# Shaping an antibody against a DUF4357 domain

The starting design is an antibody Fv that reaches its target, a DUF4357 domain-containing protein from Lactobacillales, with loops from both its heavy chain (HC) and light chain (LC). All structures and binding outcomes here are computed, not measured.

Target sequence: MNQGKKETIIAHGKQTSEGFVIFKGSNIKPVTVKSVPAKTLKDRERANLDDNFVLLEDTLFNSPSSAASFVTGYSINGKDAWKDEKGRTLNEIEKSE

Starting design: VH: QVQLVQSGAEVKKPGSSVKVSCKASGGSISNNPFSWVRQAPGQGLEWMGWINQILRDINYAQKFQGRVIITADESSNTAYMELNSLKSEDTAVYYCAKNKDEDTDGFELWYPIIPDIWGQGTMVTVSS VL: DIVLTQTPLSLPVSLGDQASISCRSSQSLLNSNGNTYLHWYLQKPGQSPKLLIYKVSNRDSGVPDRFSGSGSGTDFTLKISRVEAEDLGVYFCSQSKNDDSVTFGAGTKLELK

The predicted pose of the binder on its target:
């Protein structure tokens, strides 16, 4: 049985001046939903992923949302999904600044 | 600083249902996954399922699939677990638990299930 | 489901002793991303479980350094270098290799001789 859909994943990243970077060693959900954005599919085809859907190199995305969709396989608001070590979202951090 | 306060003890008859609430304070229920775990008297721990509203991720343990419904109400900052078709074997303390935030530099998405901050527990007794 | 077998089920100690608790998994807990999702909890009488160690060897915030976790694959150990009265209770290992099947060991009761 393919366990990749069930397997626990975790992705790590950082916002930079050039976009949002997902770090090498992050894994992603191997299955996407039917309504997945076409850009997400293209990003997955072009990314350096191993057979276990683990990133082999740091990968830059235009936005936190495109990075989050790359990980989850569905459209998601990245500013509400990515959390720092204190559990704060990007939106929460921006509002407190 | 997140605190979880659960609803009070309940006594139920076989065949009925129970809905246990778990109100969070000091943090948003929609920002972290929440698990439900039960413990029968004198027994070990049994994970029932979890919910993460942002990731649209709800998973139930196979044993409870079809009998358990886990939901969350963002406006009241409260998670719920409903267990249907109760049997005497369902007599247990039911816990909700907030998942651990990973201790890392930068940002994370999608989280391993690691119950960290637990509610006080709700005793549910099923007897005829 | 992944079965976790703890030994011993009861561990009588004197204060100041070293204690060692074993957890064996029915299959490898190694994730494809290199992490191993094996965790340890303490439940004191009348209390909710408390997370001690996550991902084999990482102490949760506020957990004393006399607690240490080790192991890989299927075999894991929790050690307490010098047992104190506050350490008494039931210890559980737990695994979360998959996101729909979290399981716990049966527990090890650490108690005074």
């Amino acid at each position: 049985m393919n366990q990749g859909k069930k397997e626990t994943i975790i992705a790590h990243g950082k916002q930079t001046s050039e976009g949002f970077v997902i770090f090498k060693g992050s894994n992603i959900k191997p299955v996407t939903v039917k309504s997945v954005p076409a850009k997400t599919l293209k990003d997955r085809e072009r990314a350096n992923l191993d057979d276990n859907f683990v990133l082999l190199e740091d990968t830059l995305f235009n936005s936190p949302s495109s990075a989050a969709s790359f990980v989850t396989g569905y459209s998601i608001n990245g500013k509400d999904a990515w959390k720092d070590e204190k559990g704060r979202t990007l939106n929460e951090i921006e509002k407190s600044e | 600083q997140v605190q979880l306060v659960q609803s009070g003890a309940e006594v139920k008859k076989p065949g009925s249902s129970v809905k246990v609430s778990c109100k969070a304070s000091g943090g948003s229920i929609s920002n972290n996954p929440f698990s439900w775990v039960r413990q029968a008297p004198g027994q070990g721990l049994e994970w029932m399922g979890w919910i993460n509203q942002i990731l649209r991720d709800i998973n139930y343990a196979q044993k409870f699939q079809g009998r358990v419904i886990i939901t969350a109400d963002e406006s009241s900052n409260t998670a719920y677990m409903e267990l249907n078709s109760l049997k005497s074997e369902d007599t247990a303390v039911y816990y909700c638990a907030k998942n651990k935030d990973e201790d890392t530099d930068g940002f994370e998405l999608w989280y391993p299930i690691i119950p960290d901050i637990w509610g006080q527990g709700t005793m549910v007794t099923v007897s005829s | 489901d992944i079965v976790l077998t703890q030994t011993p089920l009861s561990l009588p100690v004197s204060l100041g002793d070293q204690a060692s608790i074993s957890c064996r998994s029915s299959q490898s807990l190694l994730n494809s991303n290199g992490n191993t999702y094996l965790h340890w909890y303490l439940q004191k009488p009348g209390q909710s479980p408390k997370l001690l160690i996550y991902k084999v060897s990482n102490r949760d915030s506020g957990v004393p350094d006399r607690f240490s976790g080790s192991g890989s694959g299927t075999d894991f150990t929790l050690k307490i270098s010098r047992v104190e009265a506050e350490d008494l209770g039931v210890y559980f290992c737990s695994q979360s290799k998959n996101d729909d099947s979290v399981t716990f060991g049966a527990g090890t009761k650490l108690e005074l001789k």

Numbering runs sequentially along each chain. Residues marked HC or LC belong to the antibody, and unmarked ones to the target.

The third HC loop pairs backbone to backbone with Ala11, Gly13 and Lys83, laying HC Phe107 and HC Leu109 against largely nonpolar surfaces. The LC meets the stretch from Lys6 to Thr8, along with Asn27. Each mutant is compared with the baseline, the best design so far.

## 1. HC Ile54Asn and Asp57Glu

HC Ile54 rests on Asp80 and Ala81, while HC Asp57 has no steady contact. Would this mutant outcompete the starting design?

Plausibly yes, by prediction, and it becomes the baseline. HC Asn54 hydrogen-bonds to the Asp80 backbone, and HC Glu57 to Tyr74. An amide and a longer acid probably reach polar partners their predecessors miss.

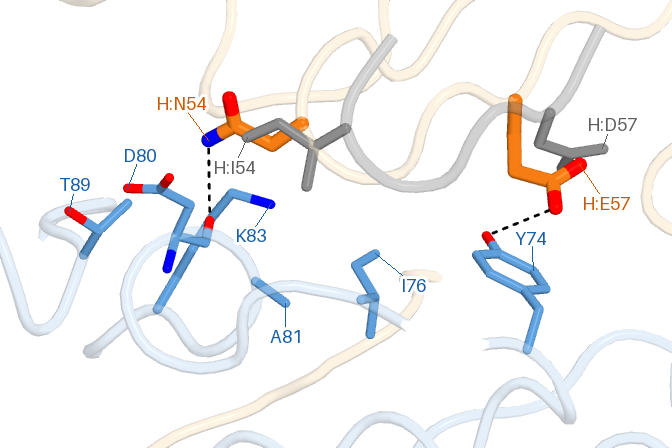
HC Ile54Asn and Asp57Glu near Tyr74, Asp80 and Ala81, with old side chains gray, new ones orange and target residues blue. Here and below, any dashes link polar atoms that lie close in one sampled model; a bond that most other predictions lack is treated as absent in the text.

## 2. HC Asn31Gln and Arg56Met, LC Ser32Lys

HC Asn31 hydrogen-bonds to Lys83, Gly87 and Glu92, HC Arg56 to the Ser75 backbone, and LC Ser32 to Glu7. Is the mutant a tighter or a looser binder?

Far looser, the prediction says. Of those bonds, only the one to Lys83 survives. The replacements seem to lack the length or chemistry for these polar contacts.

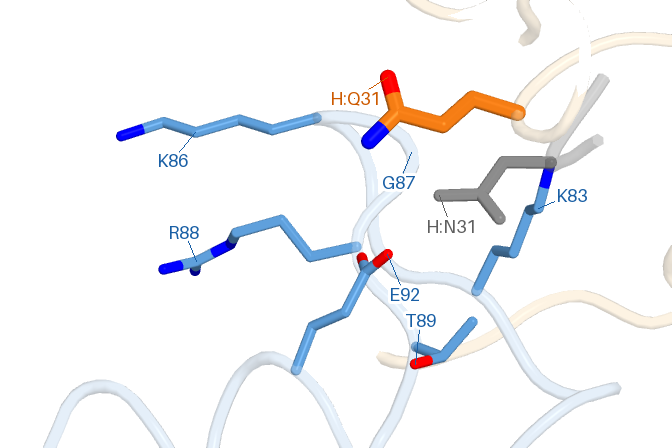
HC Asn31Gln near Lys83, Gly87 and Glu92.

## 3. HC Asn31Tyr, Leu55Thr and Leu109Thr

Besides HC Asn31 and its hydrogen bonds, this changes HC Leu55, on Ile76 and Ala81, and HC Leu109, against Ala68, Val71, Ala81 and Trp82. Does the mutant gain binding?

No, it is predicted to lose heavily. No reliable bound arrangement emerges, so contacts cannot explain why. Small, polar threonines may fill the leucines' greasy sites poorly.

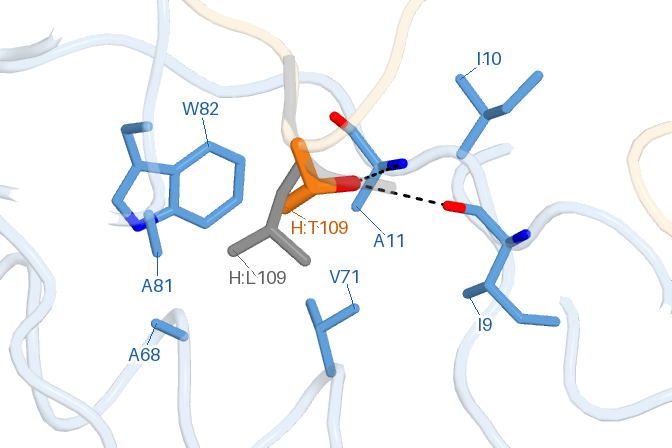
HC Leu109Thr with Ala68, Val71, Ala81 and Trp82.

## 4. HC Glu108Tyr and Leu109Ile, LC Tyr37Phe and Asn98Tyr

HC Glu108 touches His12 and pairs with the Lys83 backbone, beside HC Leu109 in its pocket. LC Tyr37 touches Thr8, and LC Asn98 touches Lys6. Does binding go down?

No, predicted binding rises, and all four changes carry forward. HC Ile109 keeps the pocket contacts, HC Tyr108 lies against Lys83 and Asp84, LC Phe37 adds Ile10, and LC Tyr98 adds Glu7. Broader packing by the rings may help, though no single change can be credited.

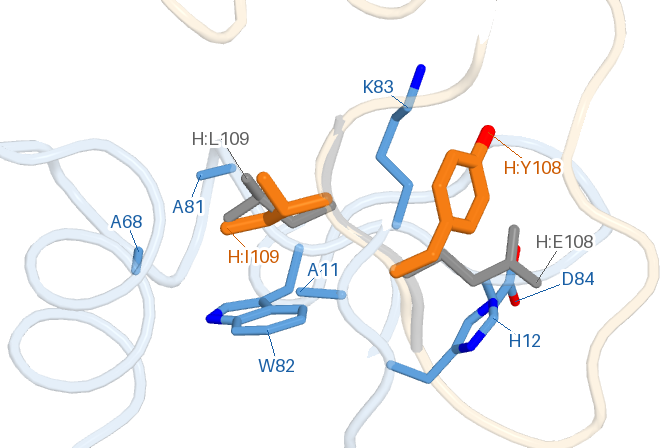
HC Leu109Ile and Glu108Tyr near His12, Ala68, Trp82 and Lys83.

## 5. HC Asp103Pro and Pro112Leu

HC Asp103 has no steady contact, while HC Pro112 sits against Thr8 and Ile10. Do these changes push affinity up or down?

Down, in the model. HC Leu112 loses both contacts, and HC Pro103 only grazes Glu85. Removing one proline and adding another may also distort the loop.

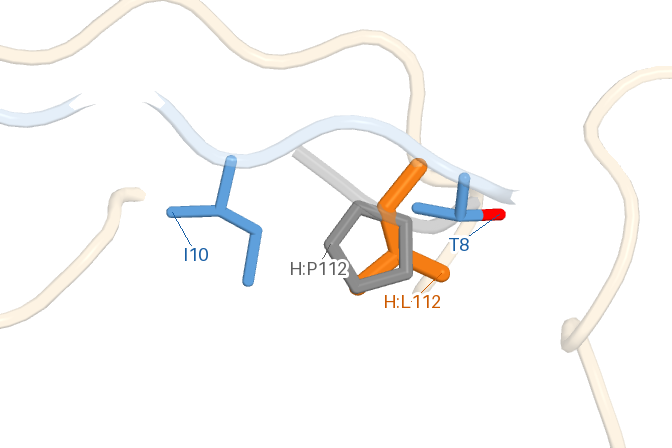
HC Pro112Leu beside Thr8 and Ile10.

## 6. HC Leu55Glu and Phe107Ile, LC Ser32Ile and Asn33Asp

HC Leu55 covers Ile76 and Ala81, and HC Phe107 nestles among Phe20, Trp82, Leu90 and Ile93. LC Ser32 and LC Asn33 hydrogen-bond to Glu7 and Asn27, respectively. Would the mutant outcompete the baseline?

No, it is expected to lose badly. The model cannot place it with confidence, leaving the cause uncertain. Putting charge on a nonpolar patch and removing a well-packed ring are both plausible costs.

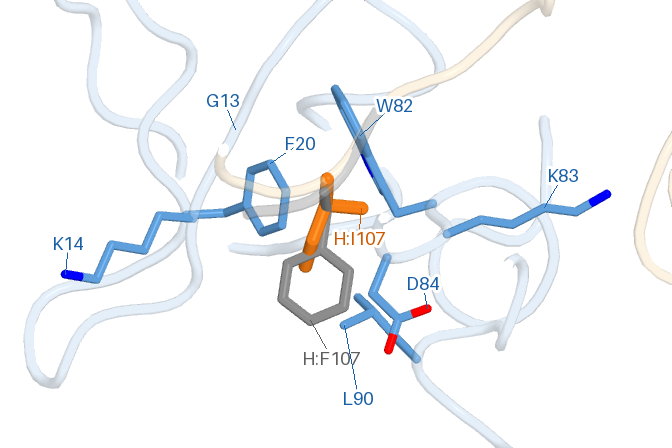
HC Phe107Ile with Phe20, Trp82 and Leu90.

## 7. HC Arg56Lys, Glu102Asp and Phe107Leu, LC Asn33Val

HC Arg56 hydrogen-bonds to Ser75, HC Glu102 to His12, and LC Asn33 to Asn27, while HC Phe107 fills its hydrophobic site. Is binding tighter or looser?

Much looser, as modelled. HC Asp102 keeps His12, but the Ser75 and Asn27 bonds disappear. HC Leu107 misses Leu90 and Ile93, suggesting that the site needs the ring's reach.

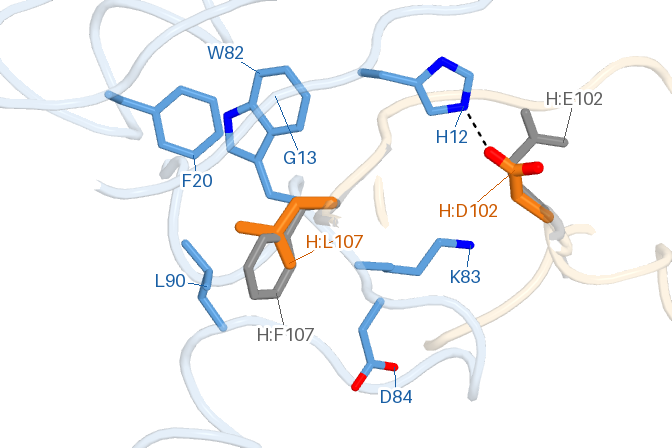
HC Phe107Leu and Glu102Asp near His12, Phe20, Trp82 and Leu90.

## 8. LC Ser32Pro and Asn33Arg

These neighbors supply hydrogen bonds to Glu7 and Asn27. Should this count as a gain in binding?

No, a loss is predicted. LC Pro32 retains only Asn52, and LC Arg33 shifts to Val54. Proline has neither a hydroxyl nor a backbone NH to offer Glu7, which probably contributes.

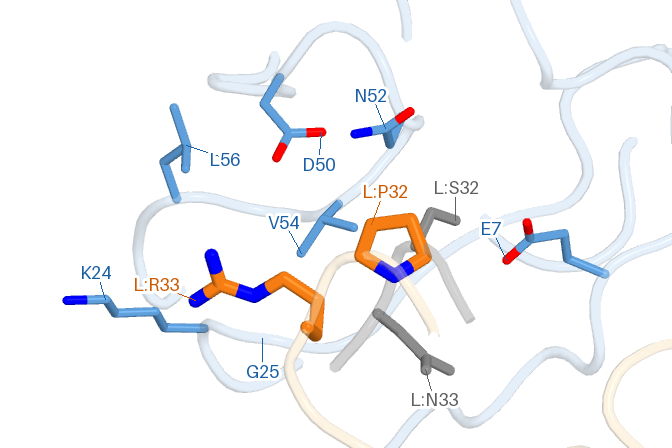
LC Asn33Arg and Ser32Pro near Glu7, Asn52 and Val54.

## 9. HC Asp101Asn, Trp110Ser and Pro115Met

HC Asp101 lies against Glu85, HC Trp110 against Ile9 and Lys29, and HC Pro115 has no steady contact. Does binding fall?

No, the computed binding improves, making this the baseline. HC Asn101 and HC Ser110 merely brush the target, and HC Met115 makes no steady contact. Elsewhere, HC Glu57 gains a salt bridge to Lys29, and HC Tyr108 reaches Ile10. Removing an acid beside Glu85 may ease repulsion, and losing the tryptophan may let neighbors settle.

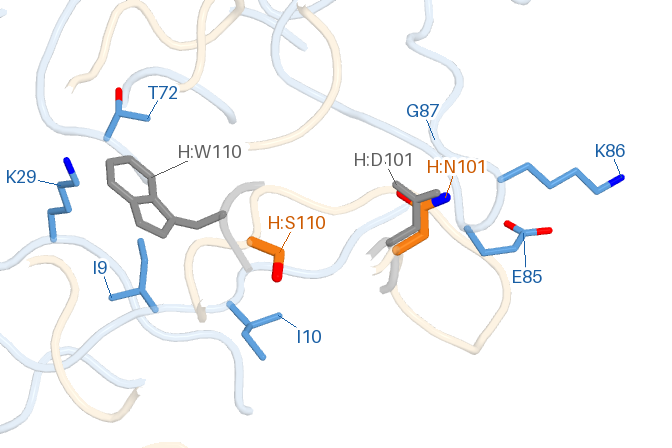
HC Trp110Ser and Asp101Asn near Ile9, Lys29 and Glu85.

## 10. HC Asn31Lys, Leu55Phe and Tyr108Gly

HC Asn31 keeps its polar network, HC Leu55 covers Ile76 and Ala81, and HC Tyr108 now touches Ile10 and His12. Which way does affinity move?

The prediction points down. HC Lys31 forms a salt bridge with Glu92, but HC Gly108 keeps only its backbone pairing. HC Phe55 moves to Ile9, Lys29 and Thr72, and the bonds from HC Asn54 to Asp80 and HC Glu57 to Tyr74 vanish. These losses apparently outweigh the new charge pair.

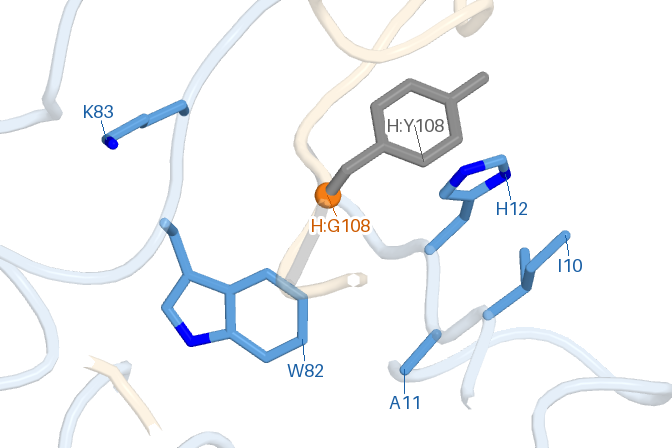
HC Tyr108Gly near Ile10, His12 and Lys83.

## 11. HC Glu102Trp, LC Phe37Ile

Both original residues touch Ile10, and LC Phe37 also meets Thr8. Would this mutant beat the baseline?

Plausibly not, as it is predicted to bind less well. HC Trp102 adds no new partner, while LC Ile37 loses Thr8 and hardly reaches Ile10. A ring probably spans those two better.

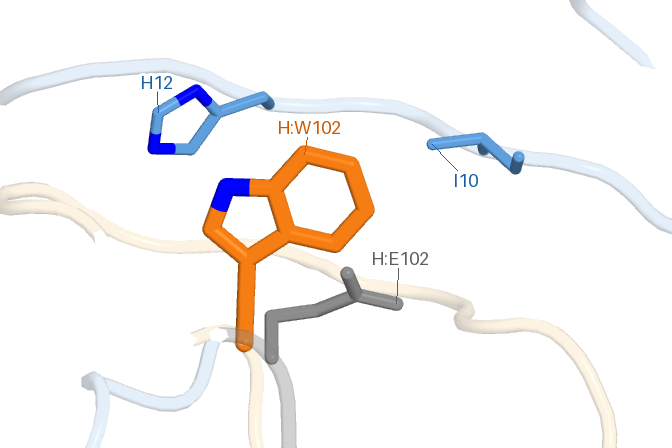
HC Glu102Trp beside Ile10 and His12.

## 12. HC Tyr108Lys, LC Asn33Tyr

HC Tyr108 packs against Ile10 and hydrogen-bonds to His12, while LC Asn33 bonds to Asn27. Is the mutant tighter or looser?

Far looser, by prediction. LC Tyr33 keeps the Asn27 bond and adds Val54, but HC Lys108 retains only backbone pairing. Losing the ring's contacts is a likely cost, though the changes are not tested separately.

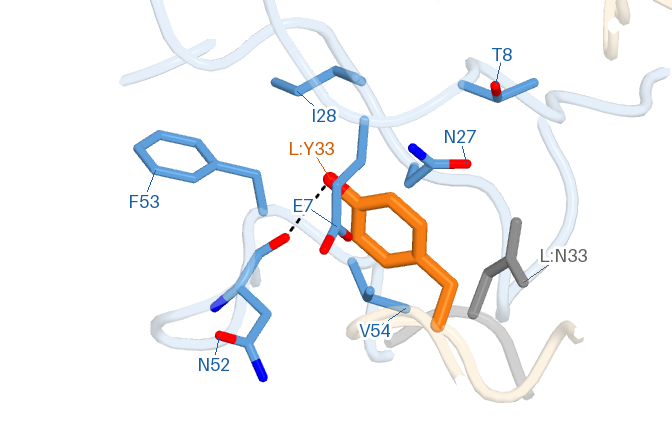
LC Asn33Tyr near Asn27 and Val54.

## 13. HC Asn32Ser, Arg56Ile and Asp103Ser, LC Ser101Asp

HC Asn32 grazes Lys83, HC Asp103 grazes Glu85, and LC Ser101 grazes Lys5. HC Arg56 now has no steady contact. Is there a gain in binding?

No, the model expects a loss. LC Asp101 makes a salt bridge with Lys5, but HC Asn31 loses its bonds to Gly87 and Glu92. A peripheral charge pair may not repay that disturbance.

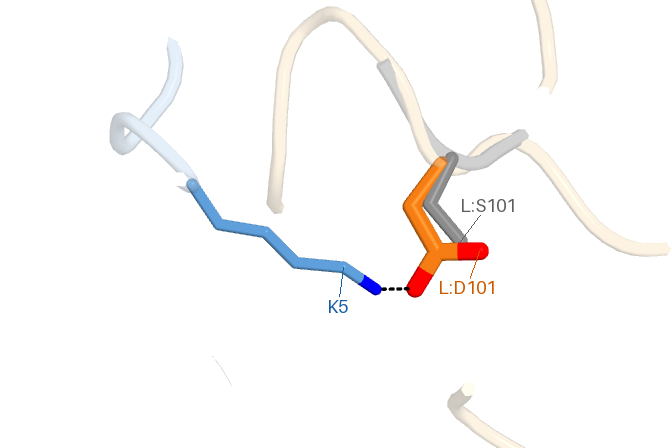
LC Ser101Asp beside Lys5.

## 14. HC Glu102Leu and Asp105Tyr

HC Glu102 rests on Ile10, and the HC Asp105 backbone hydrogen-bonds to His12. Does binding drop?

Yes, predicted binding drops. HC Leu102 only skims Ile10 and Glu85, and HC Tyr105 has no steady contact. The more hydrophobic side chains seem to find little to cover.

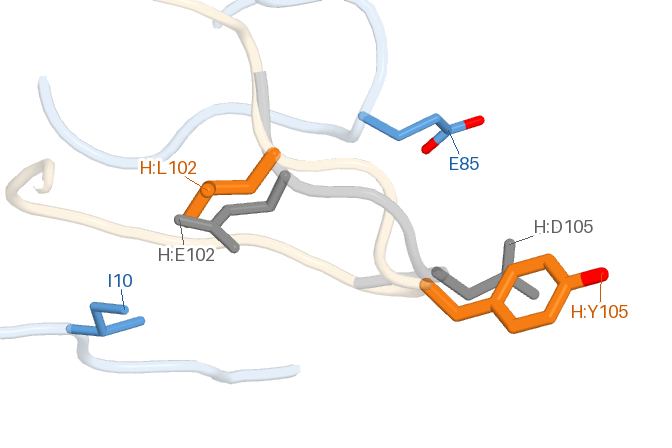
HC Asp105Tyr and Glu102Leu with Ile10 and Glu85.

## 15. HC Asn101Leu, Gly106Glu and Ile109Phe, LC Phe37Leu

HC Asn101 and HC Gly106 touch the target lightly near Glu85. HC Ile109 occupies its pocket, and LC Phe37 spans Thr8 and Ile10. Does affinity go up or down?

Sharply down, in the prediction. HC Leu101 meets Lys86 and Gly87, HC Glu106 meets His12 and Phe23, and HC Phe109 keeps the pocket contacts. However, LC Leu37 loses Ile10, and HC Leu55 leaves Ile76 and Ala81. Added bulk may push neighboring loops out of place.

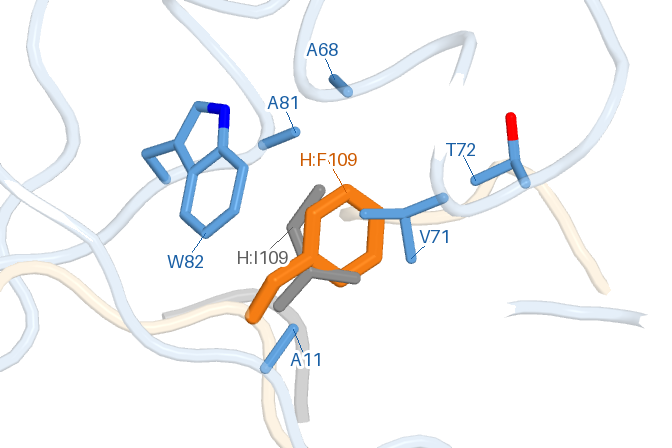
HC Ile109Phe among Ala68, Val71, Thr72, Ala81 and Trp82.

## What this target wants

Mutant 9 is the best design. It carries the changes from mutants 1, 4 and 9, and is predicted to bind far better than the start, with a confidently modelled interface.

Final design: VH: QVQLVQSGAEVKKPGSSVKVSCKASGGSISNNPFSWVRQAPGQGLEWMGWINQNLREINYAQKFQGRVIITADESSNTAYMELNSLKSEDTAVYYCAKNKNEDTDGFYISYPIIMDIWGQGTMVTVSS VL: DIVLTQTPLSLPVSLGDQASISCRSSQSLLNSNGNTFLHWYLQKPGQSPKLLIYKVSNRDSGVPDRFSGSGSGTDFTLKISRVEAEDLGVYFCSQSKYDDSVTFGAGTKLELK

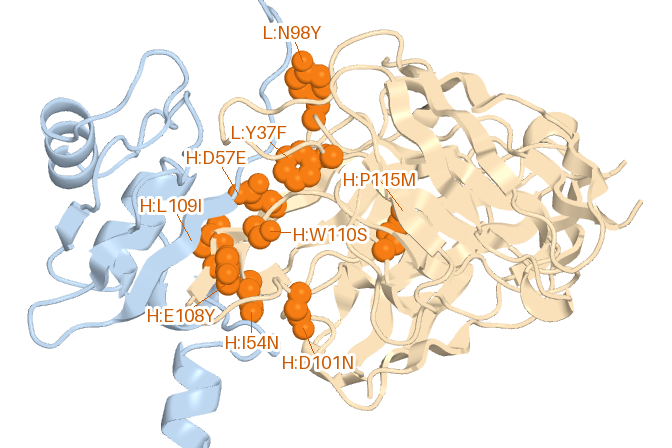
The final complex, with the target pale blue, the binder pale orange and changed side chains as orange spheres.

Because changes come in groups, each preference is an inference. The predictions favor a third HC loop that pairs with the target's backbone, carrying phenylalanine at HC 107, isoleucine or leucine at HC 109, tyrosine at HC 108 and proline at HC 112. Leucine suits HC 55, and an aromatic ring suits LC 37.

Around this core, they favor well-fitted hydrogen-bonding groups: asparagine at HC 31, HC 54 and LC 33, serine at LC 32, and glutamate at HC 57. The best design also has a neutral residue at HC 101, beside Glu85, and a small one at HC 110.

They disfavor shrinking HC Phe107, putting polar residues at HC 55 or HC 109, adding bulk at HC 106 and HC 109, and trading established contacts for an isolated salt bridge.